# Side-chain changes in a minibinder against a phasin family protein

The target was a phasin family protein from Xanthomonadaceae.

Target sequence: MASAFTDSFSDYTRQLAAAATRANRLALENAESMFGVQLKTLEKNITATSGFFGEIVQSSEPGKLAPKGAQLVKDNLERWTTAHQEVFGLGLKATEALSELARQPFAARR

Starting binder sequence: SEEMRRRAEEAIRRARALLPGLDREVPERDAAVARSGGGEETEALKILYEVIKSYRVQLAARLAEFEEQARRMFN

Folding the sequences together gives this model.
Amino acid sequence: MASAFTDSFSDYTRQLAAAATRANRLALENAESMFGVQLKTLEKNITATSGFFGEIVQSSEPGKLAPKGAQLVKDNLERWTTAHQEVFGLGLKATEALSELARQPFAARR
Amino acid sequence: SEEMRRRAEEAIRRARALLPGLDREVPERDAAVARSGGGEETEALKILYEVIKSYRVQLAARLAEFEEQARRMFN
Repeated sequence: MASAFTDSFSDYTRQLAAAATRANRLALENAESMFGVQLKTLEKNITATSGFFGEIVQSSEPGKLAPKGAQLVKDNLERWTTAHQEVFGLGLKATEALSELARQPFAARR
Repeated sequence: SEEMRRRAEEAIRRARALLPGLDREVPERDAAVARSGGGEETEALKILYEVIKSYRVQLAARLAEFEEQARRMFN
């Protein structure tokens, strides 16, 4: 096998490995970001819902808490809606980055 | 890649730290619902309890999904 062919093949395989490494890193960073958004949202909703549950249990007049219950439902829904929008935006960014990588599969990152 | 592994492990640790708190609260919420005398208070507590349980299920599912993604990346 000619030396020039062997060198070209080695360069090609190194570029493929670099592209795969970049794609894997991008995928994991995106997954971590999406997970982080979901985790924060769950934490806030759990805290708010558990707190209201405690208020009802300890209240001598739980019927007066109805407006707080309505506000809790609204707040929890708004947090989920915002979280879904953020996750969707992260997904779009990841798709764009992967598409760019596919158009330039052998570009090495520095 | 070492930084990626560290970040993934930290995210997993943060999520796992929430589960014991939820596990402790679920038995307390069961007891509170059982102690309620019925009517509107009991119904409200039942609904809130089911919501809390659903959040626990969602957290466990999101954690399992992320753990699998991380495992595939790090082997």

Nothing was measured in the laboratory; all structures and effects on binding were computed predictions.

## 1. Ile52Val

Computed binding went down sharply when Ile52Val was made in the second helix of the starting binder, the initial parent sequence. Ile52 had rested against target Thr49 and Phe53, whereas the variant could not be placed reliably. Valine is only one carbon smaller, which suggested that this site needed isoleucine's full reach.

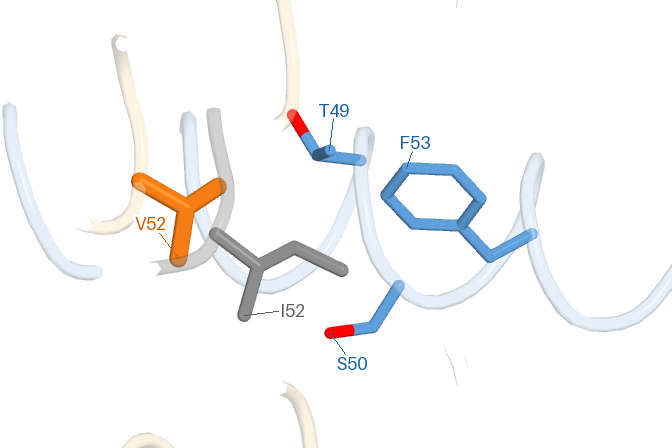
Ile52Val beside target Thr49, Ser50 and Phe53, with the old side chain gray, the new one orange and target residues blue. Here and below, any dashes link polar atoms that lie close in one sampled model; a bond that most other predictions lack is treated as absent in the text.

## 2. Leu63Tyr

Leu63Tyr, also in helix 2, was computed to be highly unfavorable. Leu63 had only grazed target Phe35, yet with tyrosine no convincing complex emerged. The larger, more polar ring may not have fitted, although so light a contact did not establish the cause.

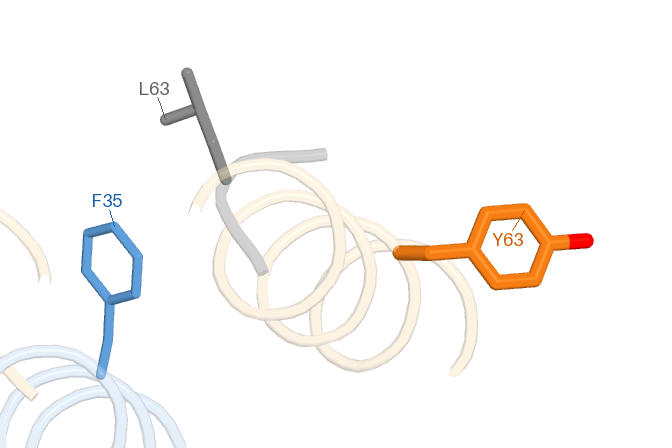
Leu63Tyr near target Phe35, with the variant overlaid on the parent's pose.

## 3. Leu45Pro

With Leu45Pro in helix 2, the modelled interaction became much weaker. Leu45 had covered a hydrophobic patch of target Phe53, Ile56 and Val57, and the variant had no dependable binding mode. Proline probably both removed that packing and disturbed the helix, since it lacks a backbone amide hydrogen.

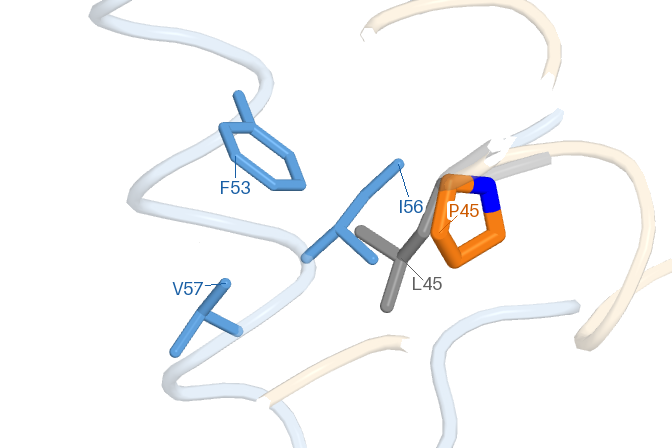
Leu45Pro with target Phe53, Ile56 and Val57.

## 4. Ala15Gly, Glu41Pro and Leu63Phe

The variant combining Ala15Gly, Glu41Pro and Leu63Phe was far inferior by the score, and its placement was uncertain. In the parent, Ala15 had contacted target Phe35 and Leu39, Glu41 had met target Pro62, and Leu63 had brushed target Phe35. Glycine and proline can destabilize helices, and phenylalanine adds bulk, but their effects could not be separated.

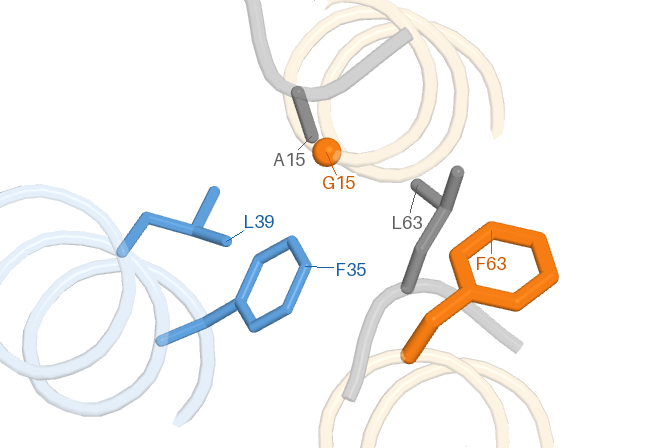
Ala15Gly and Leu63Phe with target Phe35 and Leu39.

## 5. Ala11Leu

Computed binding went up with Ala11Leu in helix 1. Alanine had touched only target Phe35; leucine also reached target Glu32, and binder Arg14 gained contact with target Leu39. The longer nonpolar side chain probably filled spare room beside the aromatic ring. This variant became the parent sequence.

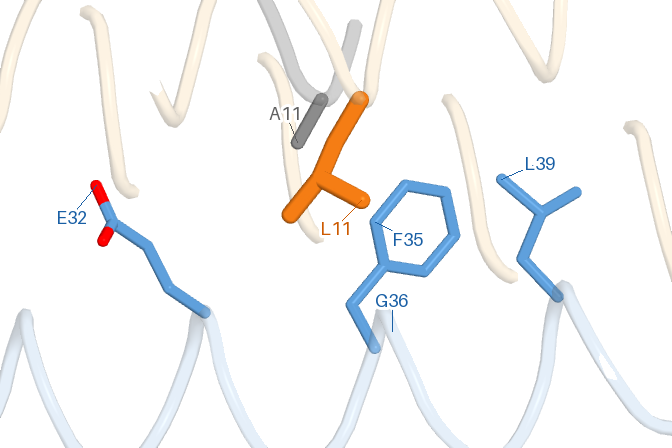
Ala11Leu with target Glu32, Phe35, Gly36 and Leu39.

## 6. Arg14Glu

Arg14Glu, a charge reversal in helix 1, weakened the modelled interaction. Arginine had lain against target Leu39 and formed a salt bridge with target Glu43. Glutamate scarcely reached the leucine and lost the bridge, presumably introducing repulsion between like charges instead.

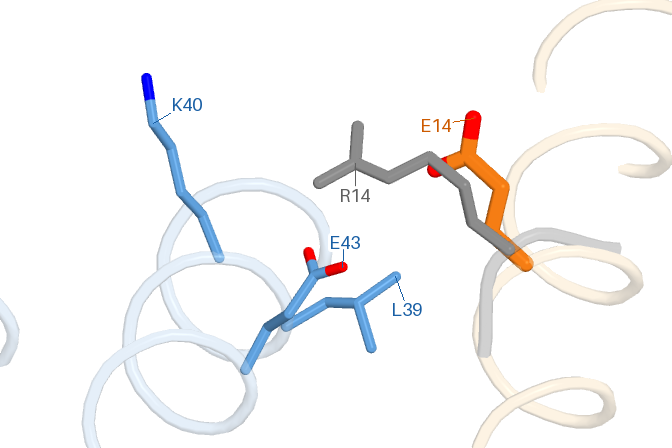
Arg14Glu with target Leu39, Lys40 and Glu43.

## 7. Leu45Phe

Leu45Phe was computed to be unfavorable. On the target, the ring retained Ile56 but exchanged Phe53 and Val57 for Phe52. Other losses included the hydrogen bond from binder Arg29 to target Ser50. The patch therefore seemed to select for shape as well as hydrophobicity.

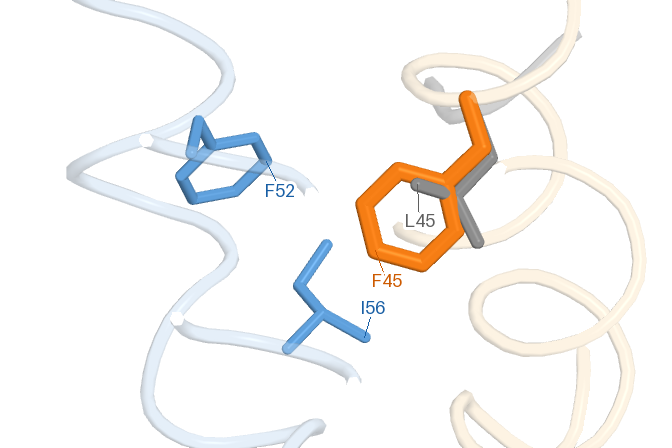
Leu45Phe with target Phe52 and Ile56, the parent binder overlaid on the new pose.

## 8. Arg29Phe, Leu45Met and Phe66Trp

Together, Arg29Phe, Leu45Met and Phe66Trp sent computed binding steeply down, leaving no trustworthy pose. Arg29 had engaged target Ser50 and Phe53, Leu45 the patch around target Ile56, and Phe66 target Ala31, Glu32 and Phe35. Reshaping both ends of the interface may have spoiled the fit, but no single change could be blamed.

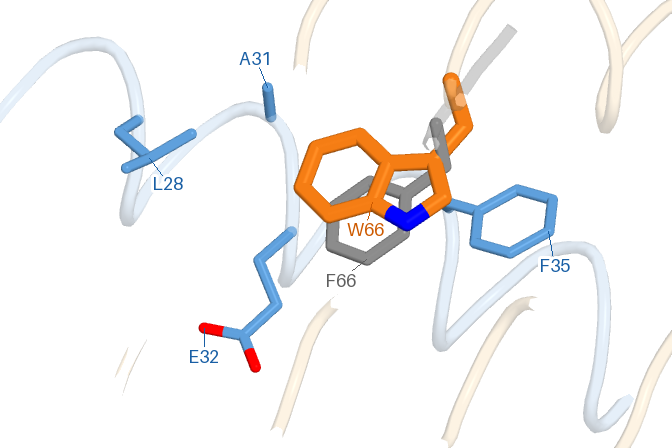
Phe66Trp with target Leu28, Ala31, Glu32 and Phe35.

## 9. Glu25Leu, Glu41Asp and Phe66Glu

The combination of Glu25Leu, Glu41Asp and Phe66Glu was inferior by the score. The binder shifted, and position 25 traded a hydrogen bond to target Ser50 for packing against target Ile46, Thr49, Ser50 and Phe53. The shorter Asp41 lost target Ile56 and Pro62, while Glu66 merely skimmed target Leu28 and Ala31. These losses, including Phe66's aromatic packing, may have outweighed the gains.

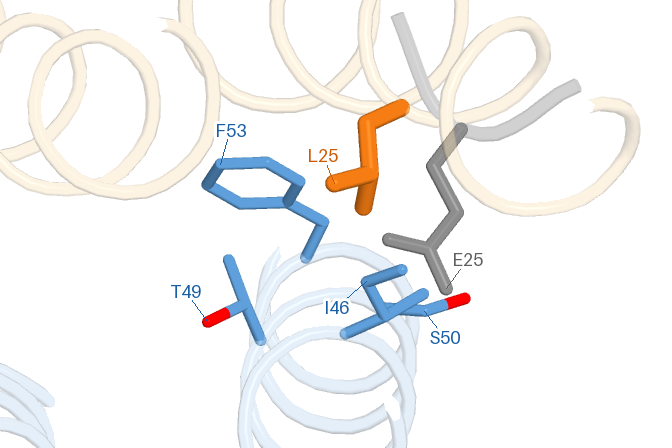
Glu25Leu with target Ile46, Thr49, Ser50 and Phe53, the parent binder overlaid on the new pose.

## 10. Leu18Lys, Tyr49Glu and Tyr55Leu

With Leu18Lys, Tyr49Glu and Tyr55Leu, the modelled interaction was far weaker and its geometry unresolved. Leu18 had contacted target Glu43, and Tyr49 had grazed target Phe53. Tyr55 had lain against target Leu42, Asn45 and Ile46 and hydrogen-bonded to target Asn76. The new charges, the lost ring or both could have been responsible.

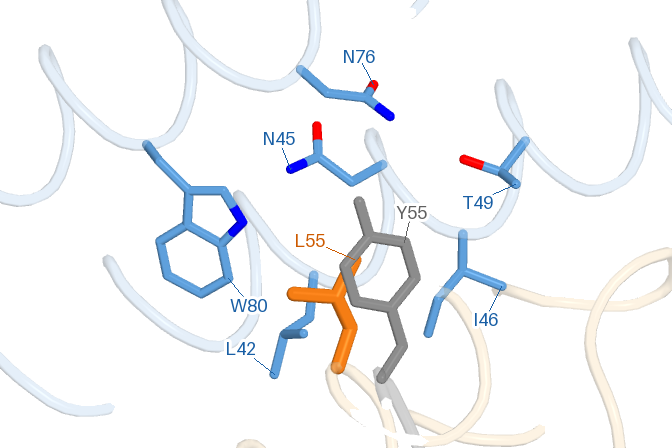
Tyr55Leu overlaid on the parent's pose, with target Leu42, Asn45, Ile46, Thr49, Asn76 and Trp80.

## 11. Leu48Ile

Leu48Ile in helix 2 left computed binding essentially unchanged. Both isomers sat against target Phe52 and Phe53, although binder Val51 lost target Thr49. The aromatic pair appeared to tolerate either branching pattern, and the parent sequence was retained.

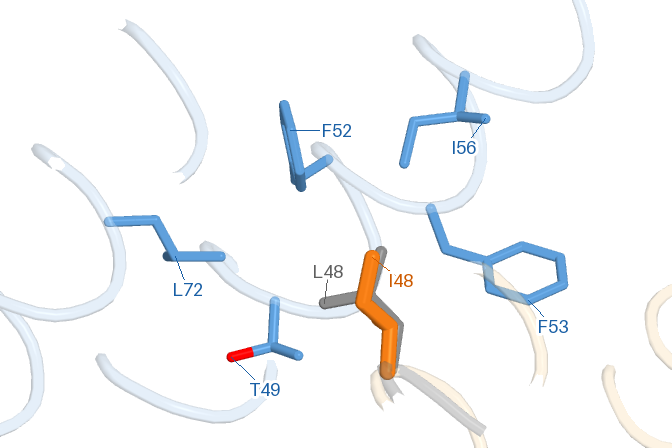
Leu48Ile with target Thr49, Phe52, Phe53, Ile56 and Leu72.

## 12. Arg62Ile

Arg62Ile, further along helix 2, was computed to be neutral and was not kept. Isoleucine preserved the contact with target Phe35 and added target Gln38. Arginine had probably contributed through its hydrocarbon stem more than its charge.

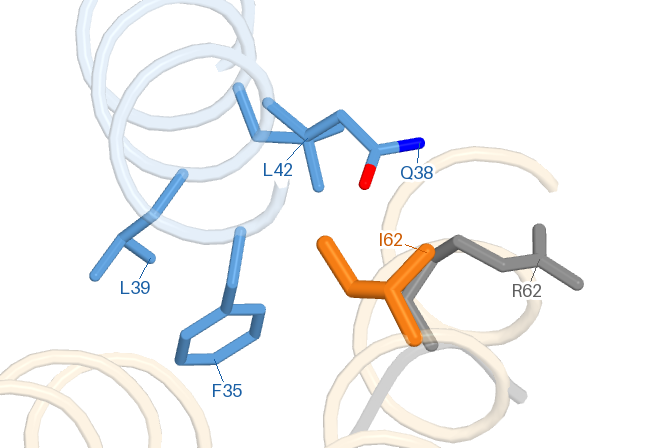
Arg62Ile with target Phe35, Gln38, Leu39 and Leu42.

## 13. Arg29Val, Leu59Met and Leu63Arg

Computed binding fell greatly with Arg29Val, Leu59Met and Leu63Arg. Val29 lacked the hydrogen bond to target Ser50, Met59 extended beyond target Leu42 to Phe35, Gln38 and Leu39, and Arg63 brought a charge beside target Phe35. The pose moved, separating binder Ala32 and Leu48 from target Phe53. Methionine's wider reach apparently did not compensate for disruption elsewhere.

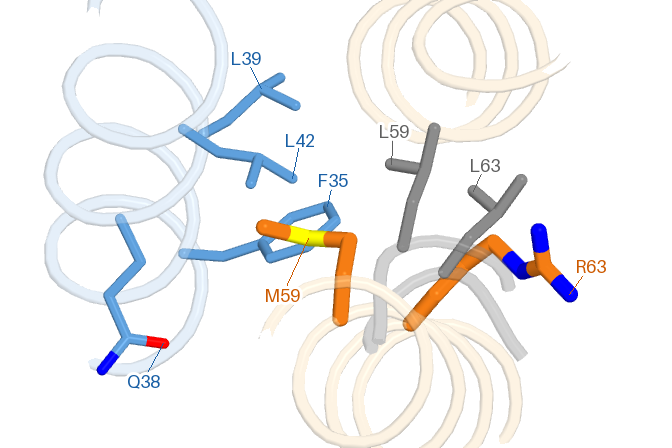
Leu59Met and Leu63Arg with target Phe35, Gln38, Leu39 and Leu42.

## 14. Glu41Gln

Glu41Gln, near the start of helix 2, strengthened the modelled interaction. Glutamate had leaned on target Ile56 and Pro62; glutamine kept the proline contact and hydrogen-bonded to the backbone of target Ile56. Its amide can donate a hydrogen bond where a carboxylate cannot, a plausible reason for the gain. Binder Ile52 also reached target Ser50, and the change was carried forward.

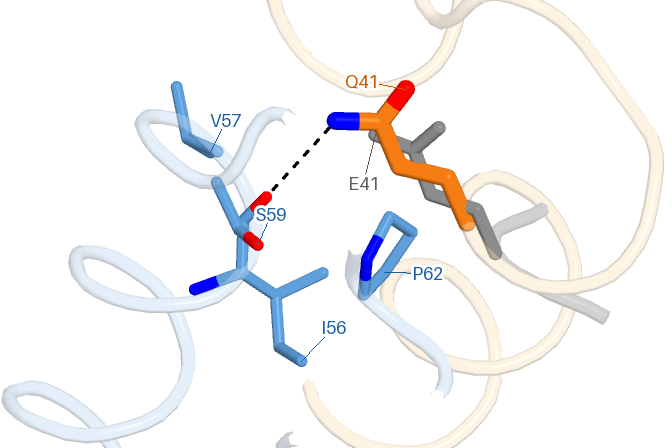
Glu41Gln with target Ile56, Val57, Ser59 and Pro62.

## 15. Arg29Leu, Tyr55Leu and Met73Phe

The variant bearing Arg29Leu, Tyr55Leu and Met73Phe was superior by the score and became the parent sequence. Leu29 kept target Phe53, while binder Glu25 took over the hydrogen bond to target Ser50. Leu55 retained target Asn45 and Ile46 but lost target Leu42, Asn76 and Trp80. Phe73, like methionine, met target Asn24 and Leu28, and binder Gln41 lost its hydrogen bond.

Better nonpolar fit was possible, but the contacts did not clearly explain the gain. Tyr55Leu had also appeared in variant 10, showing that an unfavorable combination need not rule out each member.

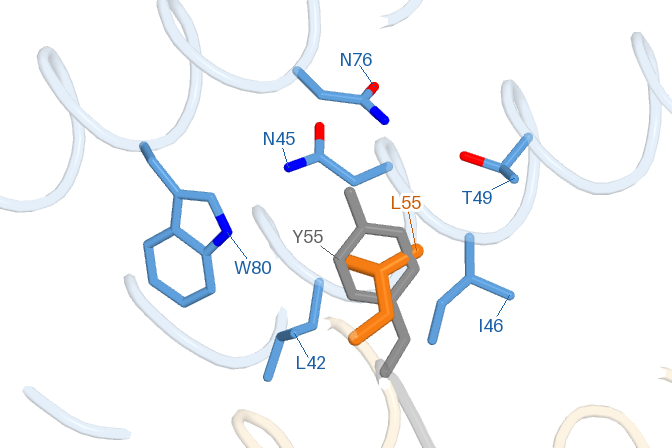
Tyr55Leu with target Leu42, Asn45, Ile46, Thr49, Asn76 and Trp80.

## 16. Arg7Gln, Gln58Pro and Phe66Tyr

Arg7Gln, Gln58Pro and Phe66Tyr jointly lowered computed binding. Gln7 gave up the salt bridge to target Glu32, and Pro58 still touched target Trp80 but no longer hydrogen-bonded to it. Tyr66 kept phenylalanine's partners. The lost polar bonds and a mid-helix proline were plausible causes, though none was isolated.

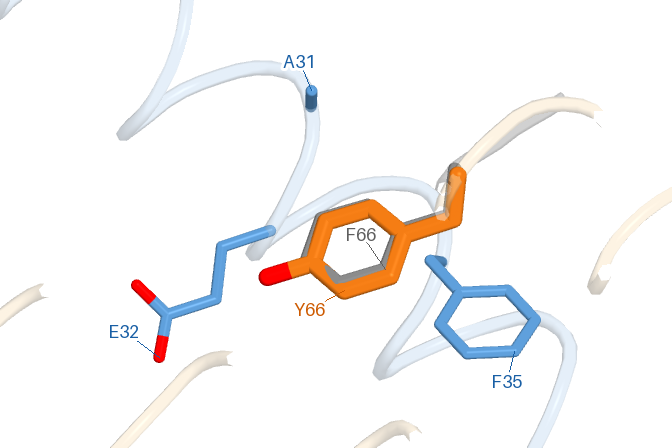
Phe66Tyr with target Ala31, Glu32 and Phe35.

## 17. Glu10Thr, Leu29Phe and Gln41Glu

With Glu10Thr, Leu29Phe and Gln41Glu, the modelled interaction stayed about level, and the parent sequence stood. Binder position 10 made no consistent target contact in either form. Phe29 added target Thr49 to Phe53, and Glu41 remained on target Pro62. Reverting position 41 may have cost little because its hydrogen bond was already gone.

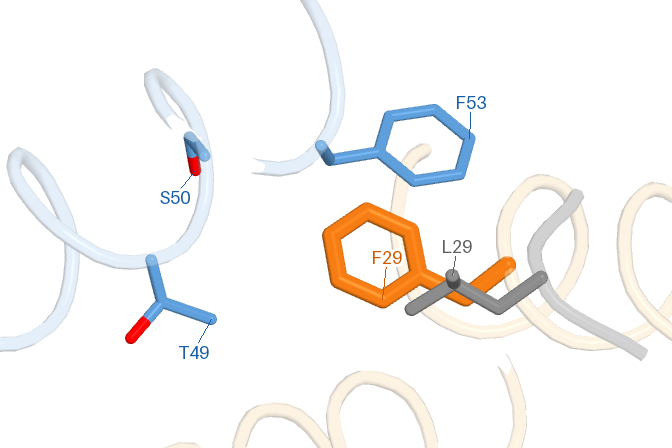
Leu29Phe with target Thr49, Ser50 and Phe53.

## Final design and predicted preferences

Variant 15 was the best overall, carrying Ala11Leu, Arg29Leu, Glu41Gln, Tyr55Leu and Met73Phe. It was far superior to the start by the score, with a confidently predicted interface.

Final binder sequence: SEEMRRRAEELIRRARALLPGLDREVPELDAAVARSGGGEQTEALKILYEVIKSLRVQLAARLAEFEEQARRFFN

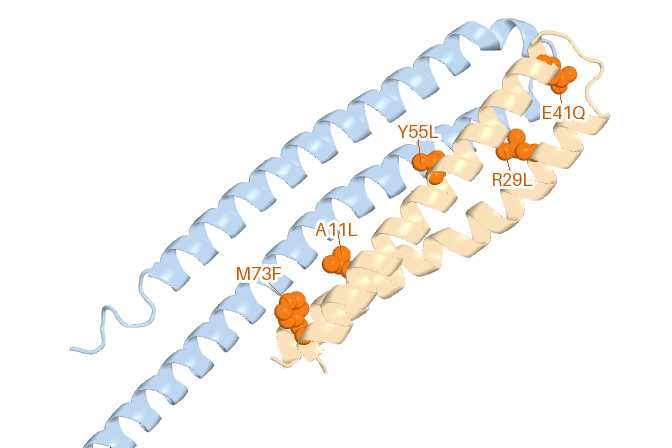
The final complex, with the target pale blue, the binder pale orange and side chains differing from the start as orange spheres.

The predictions favored two binder helices presenting a long, closely fitted nonpolar face. Binder Leu11, Ala15, Leu63 and Phe66 surrounded target Phe35, while Phe73 and Phe74 covered target Leu28. Aliphatic binder residues 18, 22, 55 and 59 lined the stretch from target Leu42 to Ile46. Binder Leu29, Leu45, Leu48 and Ile52 continued along target Thr49 to Ile56, with isoleucine equally acceptable at position 48.

Among polar binder residues, the predictions favored Arg14 opposite target Glu43 and, depending on context, Gln41 near target Pro62. Support for binder Arg7 and Gln58 came only from a combined variant. Changes predicted to be worth avoiding were valine at 52, proline or phenylalanine at 45, tyrosine at 63 and glutamate at 14. Every variant that introduced proline into a binder helix also lowered computed binding.